The binder, a nanobody, covers a mixed surface on a thioesterase domain-containing protein from Acetobacteraceae. Loops supply mostly hydrophobic side chains, while neighbouring helices add small nonpolar residues and several acids.

Target sequence: MTTRPRLGRRALLFLPPALAGCSSGIGESLPGPPRARIVLFRGIAEISTGFDDFARRLRDASYSASVHSHLAAEHVAERLVRLDREGRLPRPLCIGGHSLGADAAIEVSGELWTRSLATDALFTLDPVLVGTVAPGPRRVTNFYQAHNGFGRPLAPRDGFTGPIENIELSGEPGLGHFNMDASPLIQQAILVRIRALTGS

Starting nanobody: QVQLQESGGGLVQAGGSLRLSCAASGRTSSIVLMAWFRQTPGKEREFVAAIFLPNGRTLYADSVKGRLTISRGNAKNTVSLQMNVLKPDDTAVYYCAAYTRRGIVFSKYWGQGTQVTVSS

Co-folded model of the target and the binder:
């Protein structure tokens, strides 16, 4: 008779992998705090699916990363404020978005500021409605394509004092409004900037 | 706060045309884009086309490019979907959607749907 109930084997099967410490977000039993909190907003319909892969890559690198519909913008803002007040919000806080989700990211970062919560970095991929950034983000990186009819450079609104880096990508082969979130170039550029905030 | 009413569905032969219409009422000033989706039984709603109201830009799913055209309708707060060279695969319930924004409050509203049936 094999030791089919093998306590060690069942214990191994029942031990959730510590590797899943990032799966449900902040406050999971991780060995230490996440390196940063990264919040990403997707555009209409089911576009921005490249953010799902990007968030997984970020979680593999010990960031607390999540992807949300732009429809959840207000709810996400309220949750971030609540976590900050409870001392449970990992820093730095980075917010990003694509298409209508980029507009959501801009608006959320401004709303957080009215609640005394700064955004350490804001990343926007081709915002379609909002052309200015209110105070709140300490720095902004905007990826856009002037020729695709959606993209625009971002300008500061009254009171904004941080750097705004406008990166125009009309010349990038195969890149368009609806696939920017899946671009390895854009994802890597975001990751480099997040790592710089976390001190490598 | 936004109500949507689709019209113009029906039965049509393959290769034929239909024009769908969607009228928005209620708090329409907050609408930033309107879209068409479609759904066949057993499948998720599929994006078809959108029009962004501030700049008039349109977006189409690859499966419908060149055959379907979204545009503003003749009446205020109306969008249309002109459907040409219809195929049996275009058979679905077509839903109008409106996306609204007020500050950080983003919402999506659906119409009741209109059936399009394309026979061989």
């Amino acid at each position: 008779m094999t030791t089919r109930p093998r306590l060690g084997r069942r214990a191994l099967l029942f031990l959730p992998p510590a590797l899943a410490g990032c799966s449900s977000g902040i406050g999971e039993s991780l060995p230490g705090p996440p390196r940063a909190r990264i919040v990403l907003f997707r555009g209409i319909a089911e576009i921005s699916t490249g953010f799902d892969d990007f968030a997984r890559r970020l979680r593999d690198a010990s960031y607390s990363a999540s992807v949300h519909s732009h429809l959840a913008a207000e709810h996400v803002a309220e949750r971030l404020v609540r976590l900050d007040r409870e001392g449970r919000l990992p820093r730095p806080l980075c917010i990003g978005g694509h298409s209508l989700g980029a507009d959501a990211a801009i608006e959320v970062s401004g709303e957080l500021w009215t609640r005394s919560l700064a955004t350490d970095a804001l990343f926007t991929l081709d915002p379609v409605l909002v052309g200015t950034v209110a105070p709140g983000p300490r720095r902004v990186t905007n990826f856009y394509q002037a020729h695709n009819g959606f993209g625009r450079p971002l300008a500061p609104r009254d009171g904004f004092t941080g750097p705004i880096e406008n990166i125009e990508l009309s010349g990038e082969p195969g890149l368009g409004h609806f696939n920017m979130d899946a671009s390895p170039l854009i994802q890597q550029a975001i990751l480099v900037r997040i790592r710089a905030l976390t001190g490598s | 706060q936004v109500q949507l009413q689709e019209s113009g569905g029906g039965l049509v032969q393959a290769g034929g045309s239909l024009r769908l219409s969607c009228a928005a009422s209620g708090r329409t000033s907050s609408i930033v884009l309107m879209a068409w989706f479609r759904q066949t039984p057993g499948k998720e709603r599929e994006f078809v086309a959108a029009i962004f109201l501030p700049n008039g830009r349109t977006l189409y799913a690859d499966s419908v490019k060149g055959r379907l055209t979204i545009s503003r309708g003749n009446a205020k707060n109306t969008v249309s979907l002109q459907m040409n060279v219809l195929k049996p695969d275009d058979t679905a319930v077509y839903y109008c959607a409106a996306y609204t924004r007020r500050g950080i409050v983003f919402s999506k509203y659906w119409g009741q749907g209109t059936q399009v049936t394309v026979s061989s």

Numbering runs sequentially along each chain, without an antibody scheme. All structures and binding outcomes here are computed predictions, and none has been measured. Each mutant is built on, and compared with, the best design so far, called the incumbent.

## Mutant 1: L59Y, Y99M, F106T

The binder's L59, in CDR2, rests on target F178. In CDR3, Y99 lies against target I44, H70 and L100, and F106 against target H70, L71, A73, L100 and A104. Swapping all three is predicted to destabilize the complex.

The binder shifts, and its R101 loses a salt bridge to target E107. Y59 adds target I44 and I47, but M99 touches only target H70 and L71, and T106 only L71, whose backbone it hydrogen-bonds. Losing both CDR3 rings probably costs too much packing.

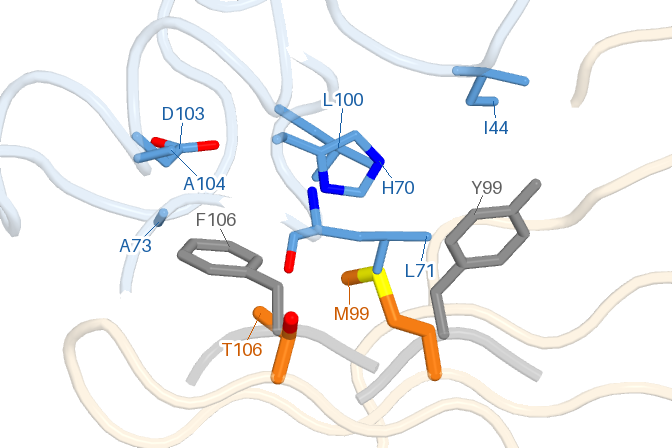
F106T and Y99M near target I44, H70, L71 and L100, with old side chains gray, new ones orange and target residues blue. In every panel, a dashed line is a polar contact in that particular model; the description keeps to bonds found in a majority of the models.

## Mutant 2: V32T, F106R

V32, in CDR1, contacts target L129, while F106 spans the patch between target H70 and A104. Predicted binding is about unchanged, and neither swap is kept.

T32 only grazes target L129. R106 retains target L71 and A104 and forms a salt bridge with target E107, which may repay the lost ring contacts.

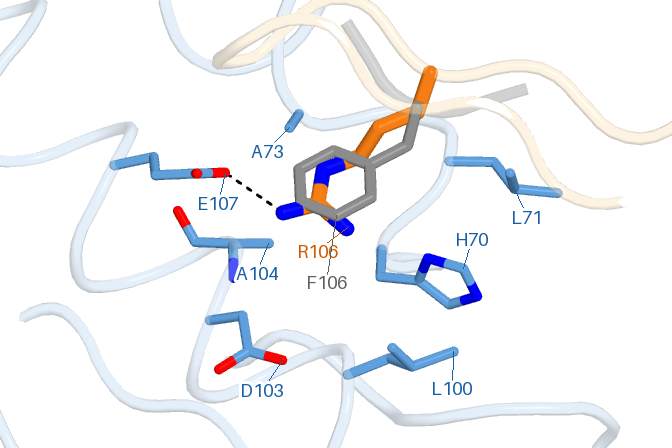
F106R among target L71, A104 and E107.

## Mutant 3: L33P, F52Q, F106S

L33 brushes target L100, F52 sits on target V128 and F150, and F106 covers its nonpolar patch. The modelled interaction gets much weaker.

Q52 keeps only target V128, S106 keeps only target L71, and the R101 salt bridge disappears. Polar replacements probably leave too much hydrophobic surface uncovered, and proline may also distort CDR1.

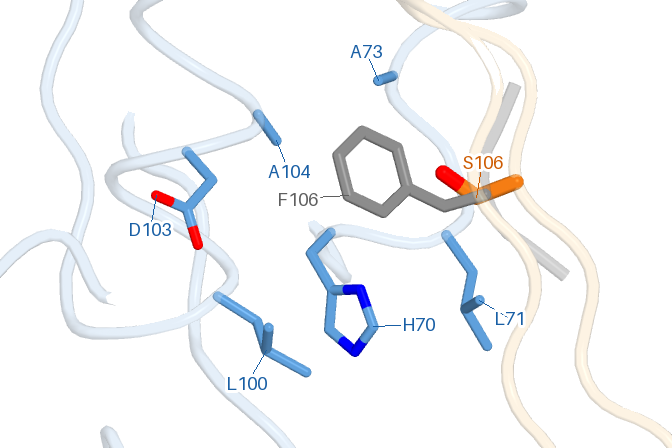
F106S beside target H70, L71, L100 and A104.

## Mutant 4: F52W, N55L, Y99M

F52 meets target V128 and F150, N55 has no consistent partner, and Y99 touches target I44, H70 and L100. This mutant is predicted to bind worse.

W52 adds target L129 and L55 skims target R152. However, M99 holds only target H70, and F106 comes off target L100. Weakened packing around that leucine may outweigh the gains.

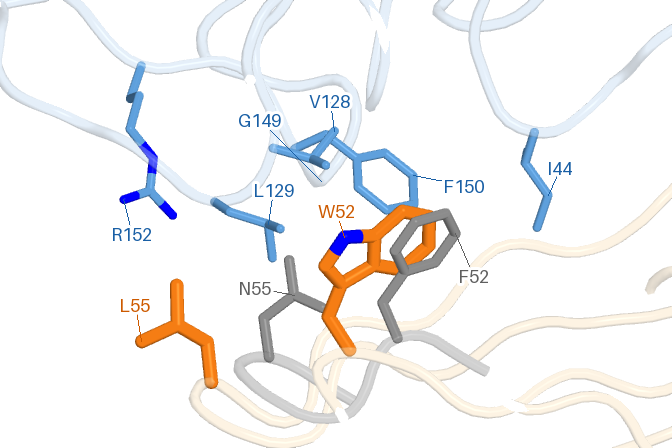
F52W and N55L near target V128, L129, F150 and R152.

## Mutant 5: F52V, S107K

F52 leans on target V128 and F150, whereas S107 makes only glancing contact with target L71. These swaps are expected to enhance affinity, and both enter the new incumbent.

V52 touches just target F150, and K107 remains peripheral, so the contacts do not explain the gain. A smaller residue at 52 might let CDR2 settle more comfortably, but neither swap is tested alone.

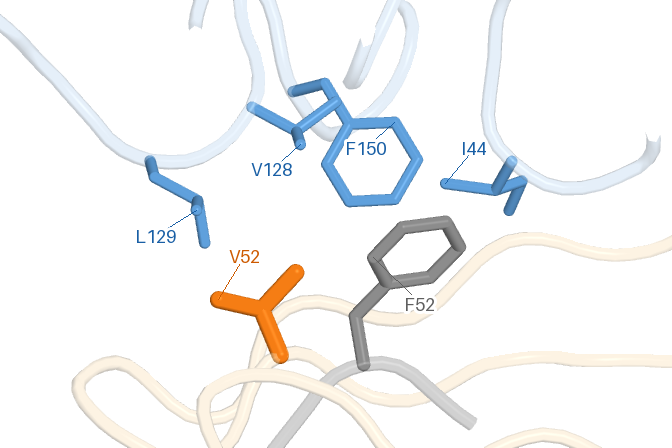
F52V near target V128, L129 and F150.

## Mutant 6: L59T, G103N

In the incumbent, L59 nestles against target F150, H177 and F178, and G103 lies just within reach of target E107. The model sees little difference in binding, so the incumbent stays.

T59 gives up target H177 but keeps both phenylalanines and hydrogen-bonds to the backbone of target N148, plausibly an even trade. N103 hardly engages the target.

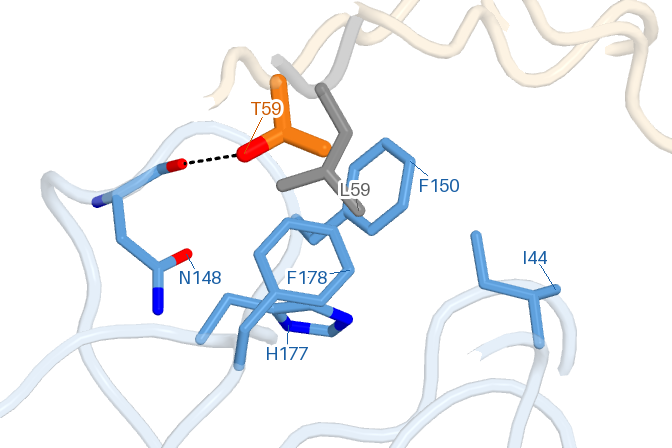
L59T with target N148, F150, H177 and F178.

## Mutant 7: L33I, Y99H

L33 now contacts target I44. Y99 hydrogen-bonds to that residue's backbone and lies against target I44, H70 and L100. Expected affinity holds roughly steady, and the swaps are set aside.

H99 loses the hydrogen bond and target H70 but still covers target I44 and L100, while I33 adds target L100 and L129. A smaller ring seems adequate, at least beside this isoleucine.

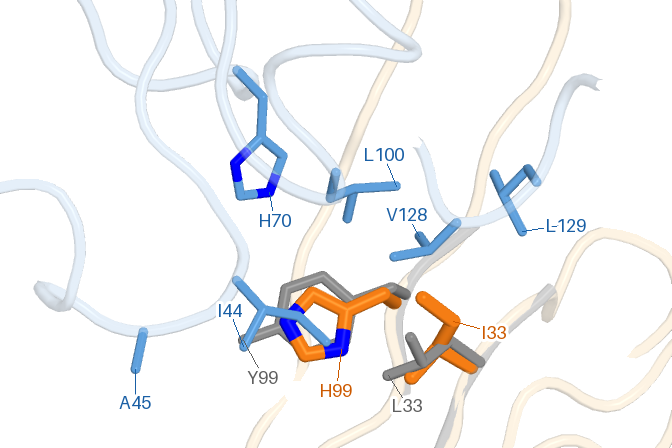
Y99H and L33I near target I44, H70, L100 and L129.

## Mutant 8: L59I, Y99D, G103L

L59 touches target F150, H177 and F178, Y99 bridges target I44, H70 and L100, and G103 grazes target E107. By the model, this mutant is far less likely to bind.

D99 hydrogen-bonds to target H70 but abandons the hydrophobic packing, and F106 loses target L100. I59 drops target H177, while L103 adds nothing. A carboxylate in nonpolar surroundings is the likeliest problem, since burying charge is costly.

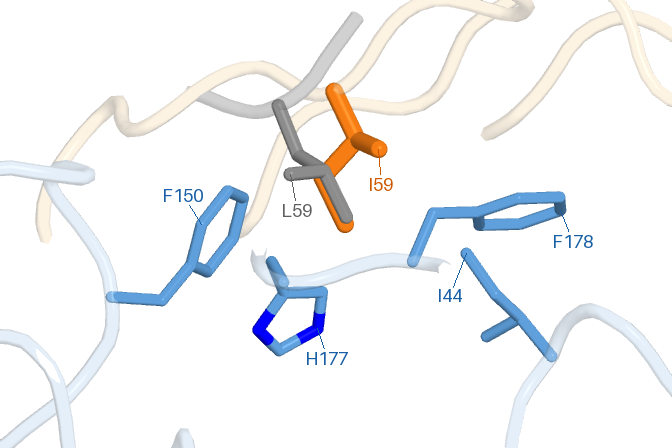
L59I beside target F150, H177 and F178.

## Mutant 9: V52I, R57Q, F106K

V52 rests on target F150. R57 hydrogen-bonds to the backbone of target G149 and F150, close to the like-charged target R152. F106 occupies the patch around target L71. Together the swaps are expected to reduce affinity.

I52 adds target V128, and Q57 removes the charge repulsion but loses the bond to target F150. K106 pairs with target E107 while releasing target H70 and L100. Arginine was tolerated at 106, so the CDR2 swaps may share the cost.

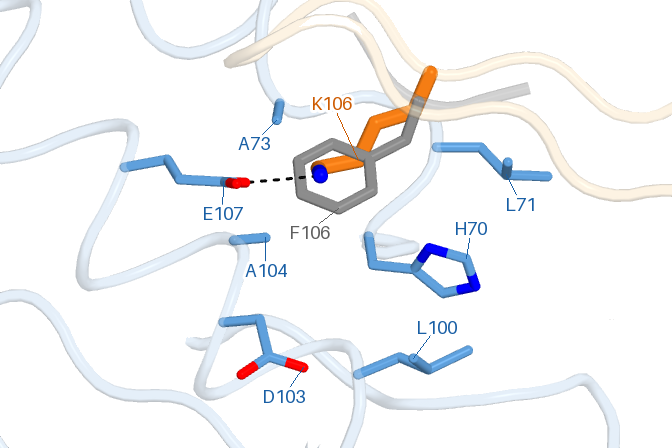
F106K with target L71, A73, A104 and E107.

## Mutant 10: L59Y, G103L, F106L

L59 sits on target F150, H177 and F178, G103 skims target E107, and F106 stretches from target H70 to A104. The modelled interaction weakens.

Y59 moves off target H177 and F178 toward V128 and G149, and V52 loses target F150. L103 finds no steady partner. L106 reaches only target H70 and L71, suggesting that hydrophobicity alone cannot replace the ring's breadth.

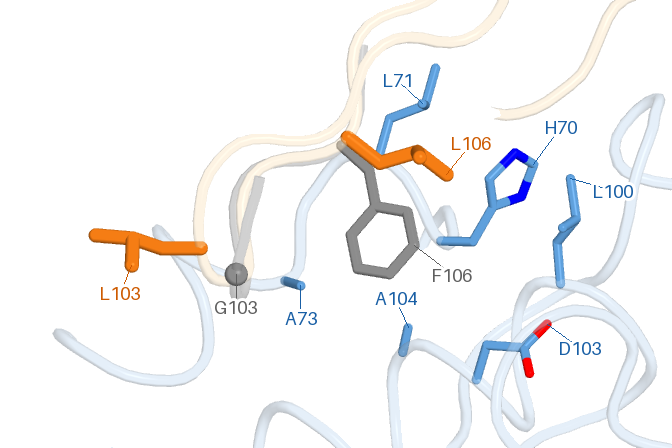
F106L and G103L, with target H70, L71, A73, L100 and A104.

## Mutant 11: L33Y, L59F, R101S

L33 touches target I44, L59 touches target F150, H177 and F178, and R101 forms its salt bridge with target E107. The result is a complex predicted to be less stable.

S101 has no lasting contact. Y33 gains target L100 and a hydrogen bond to target H70, and F59 trades target H177 for I44, but framework residues F37 and F47 lose target A45 and F178, respectively. Both the missing charge pair and the added bulk could contribute.

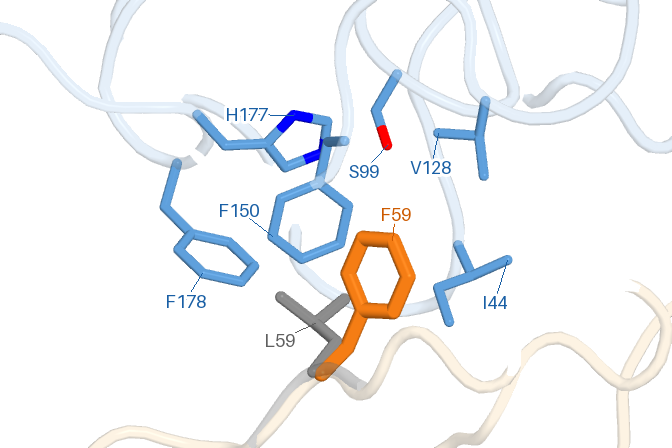
L59F near target I44, F150, H177 and F178, with the old binder laid onto the new pose.

## Mutant 12: V32W, V52L

V32 contacts target L129, and V52 contacts target F150. Enlarging both is predicted to make binding much worse.

W32 adds target L100 and V128, and L52 also reaches target V128. Elsewhere, F37 loses target A45 and Y99 loses target H70. The extra bulk may prop the interface open, so local gains can mislead.

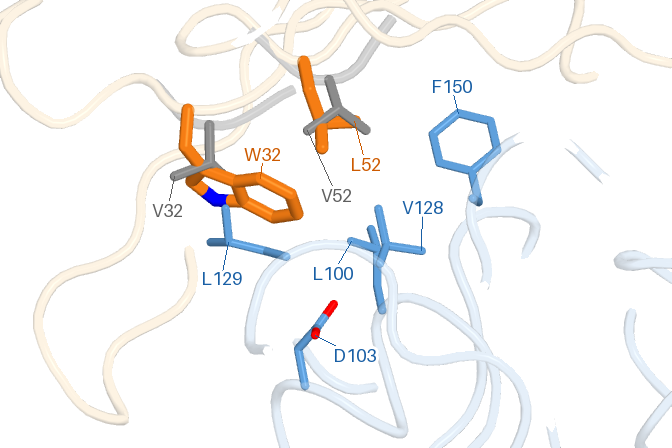
V32W and V52L near target L100, V128, L129 and F150.

## Mutant 13: L33I, Y99F

L33 meets target I44, while Y99 combines packing on target I44, H70 and L100 with a hydrogen bond to the I44 backbone. Modelled binding scarcely moves, leaving the incumbent in place.

F99 preserves the packing without the bond, and I33 shifts to target L100 and L129. As with histidine, the ring appears to matter more than the hydroxyl.

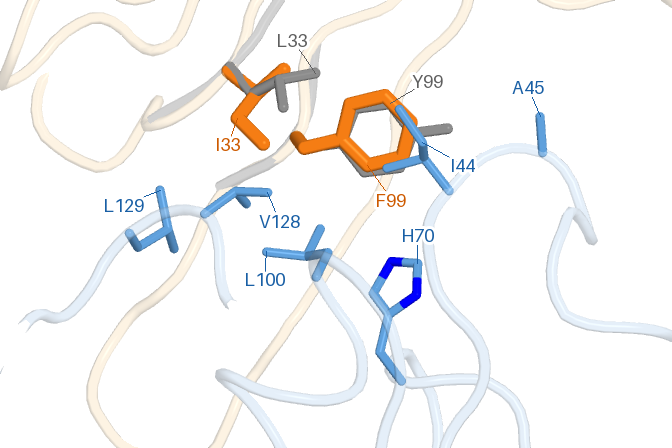
Y99F and L33I near target I44, H70, L100 and L129.

## Mutant 14: G103K, K107M

The binder's G103 and K107 only brush target E107 and L71, respectively. No clear change in affinity is predicted, and neither swap is retained.

K103 and M107 remain just as marginal, and the new lysine forms no salt bridge. Both positions probably face mostly solvent.

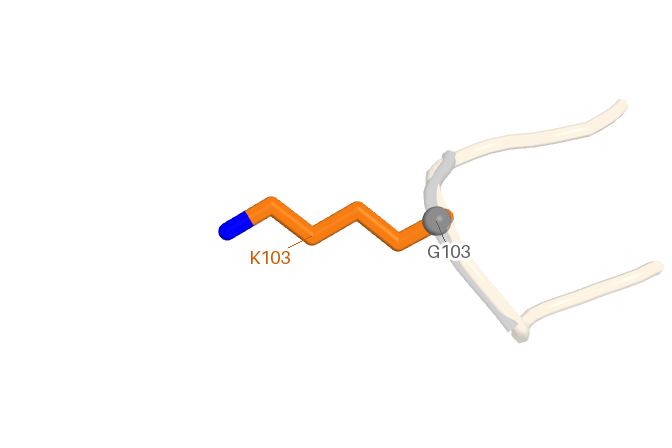
G103K, with no target residue close enough to be drawn.

## Mutant 15: G103R, I104Y

G103 grazes target E107. I104 lies along target E74, E107, V108 and E111, with a backbone-to-backbone hydrogen bond to E74. The mutant is about as likely to bind, by the model, so the incumbent stands.

Y104 adds target A77 and hydrogen bonds to target E78 and R115 but loses the backbone bond, while R103 stays at the edge. Exposed hydrogen bonds compete with water, which may limit their value.

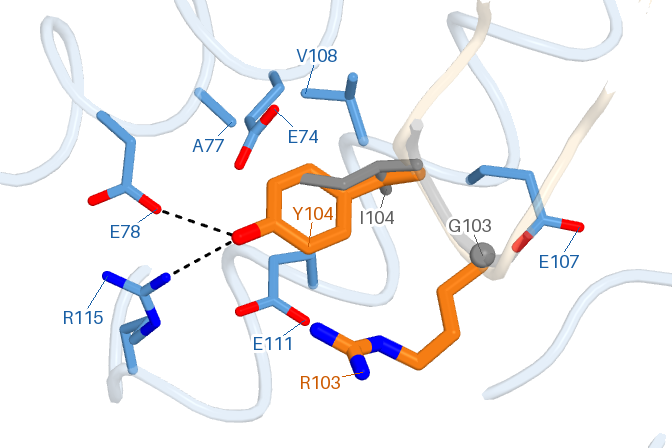
I104Y and G103R near target E74, E78, E107, E111 and R115.

## Mutant 16: V32A, R101K, K108E

V32 touches target L129, R101 pairs with target E107, and K108 rests on target L71. These swaps are predicted to stabilize the complex, and all are carried forward.

A32 and E108 keep the same partners. K101 preserves the salt bridge and also packs against target E107 and L129. L33 gains target L100, V52 gains target L129 and F106 gains target D103, although Y99 loses target H70 and F106 loses target L100. A closer fit around target L129 is plausible, but no single swap can be credited.

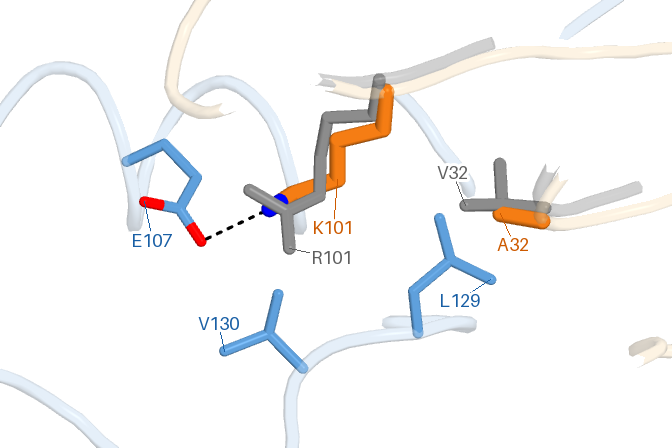
R101K and V32A near target E107, L129 and V130.

## The design and its target

The best design is mutant 16, carrying V32A, F52V, R101K, S107K and K108E. Its interface is modelled with confidence, and it is predicted to bind far better than the starting nanobody.

Final sequence: QVQLQESGGGLVQAGGSLRLSCAASGRTSSIALMAWFRQTPGKEREFVAAIVLPNGRTLYADSVKGRLTISRGNAKNTVSLQMNVLKPDDTAVYYCAAYTKRGIVFKEYWGQGTQVTVSS

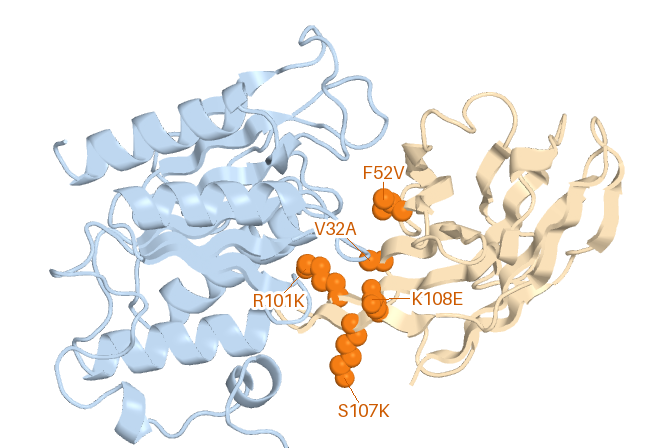
The whole final complex, with the target pale blue, the binder pale orange and side chains that differ from the start as orange spheres.

Because swaps came in groups, the preferences are inferences. In CDR3, the predictions favor a ring at 99 over target I44 and L100, phenylalanine at 106 across target H70, L71, A73 and A104, and a positive side chain at 101 for target E107. Arginine is a tolerated alternative at 106, and either isoleucine or tyrosine suits 104 along the helices.

Around target L129 and F150, the predictions favor small side chains at 32 and 52. They also support keeping R57 against the target's loop backbone, leucine or threonine at 59, and framework F37 and F47 against target I44, A45 and F178. Binder positions 103 and 107 appear to contribute little directly. The choices to avoid are those seen only in mutants predicted to bind worse, notably tryptophan at 32, enlarging the valine at 52, aromatics at 59, methionine or aspartate at 99, serine at 101 and smaller side chains at 106.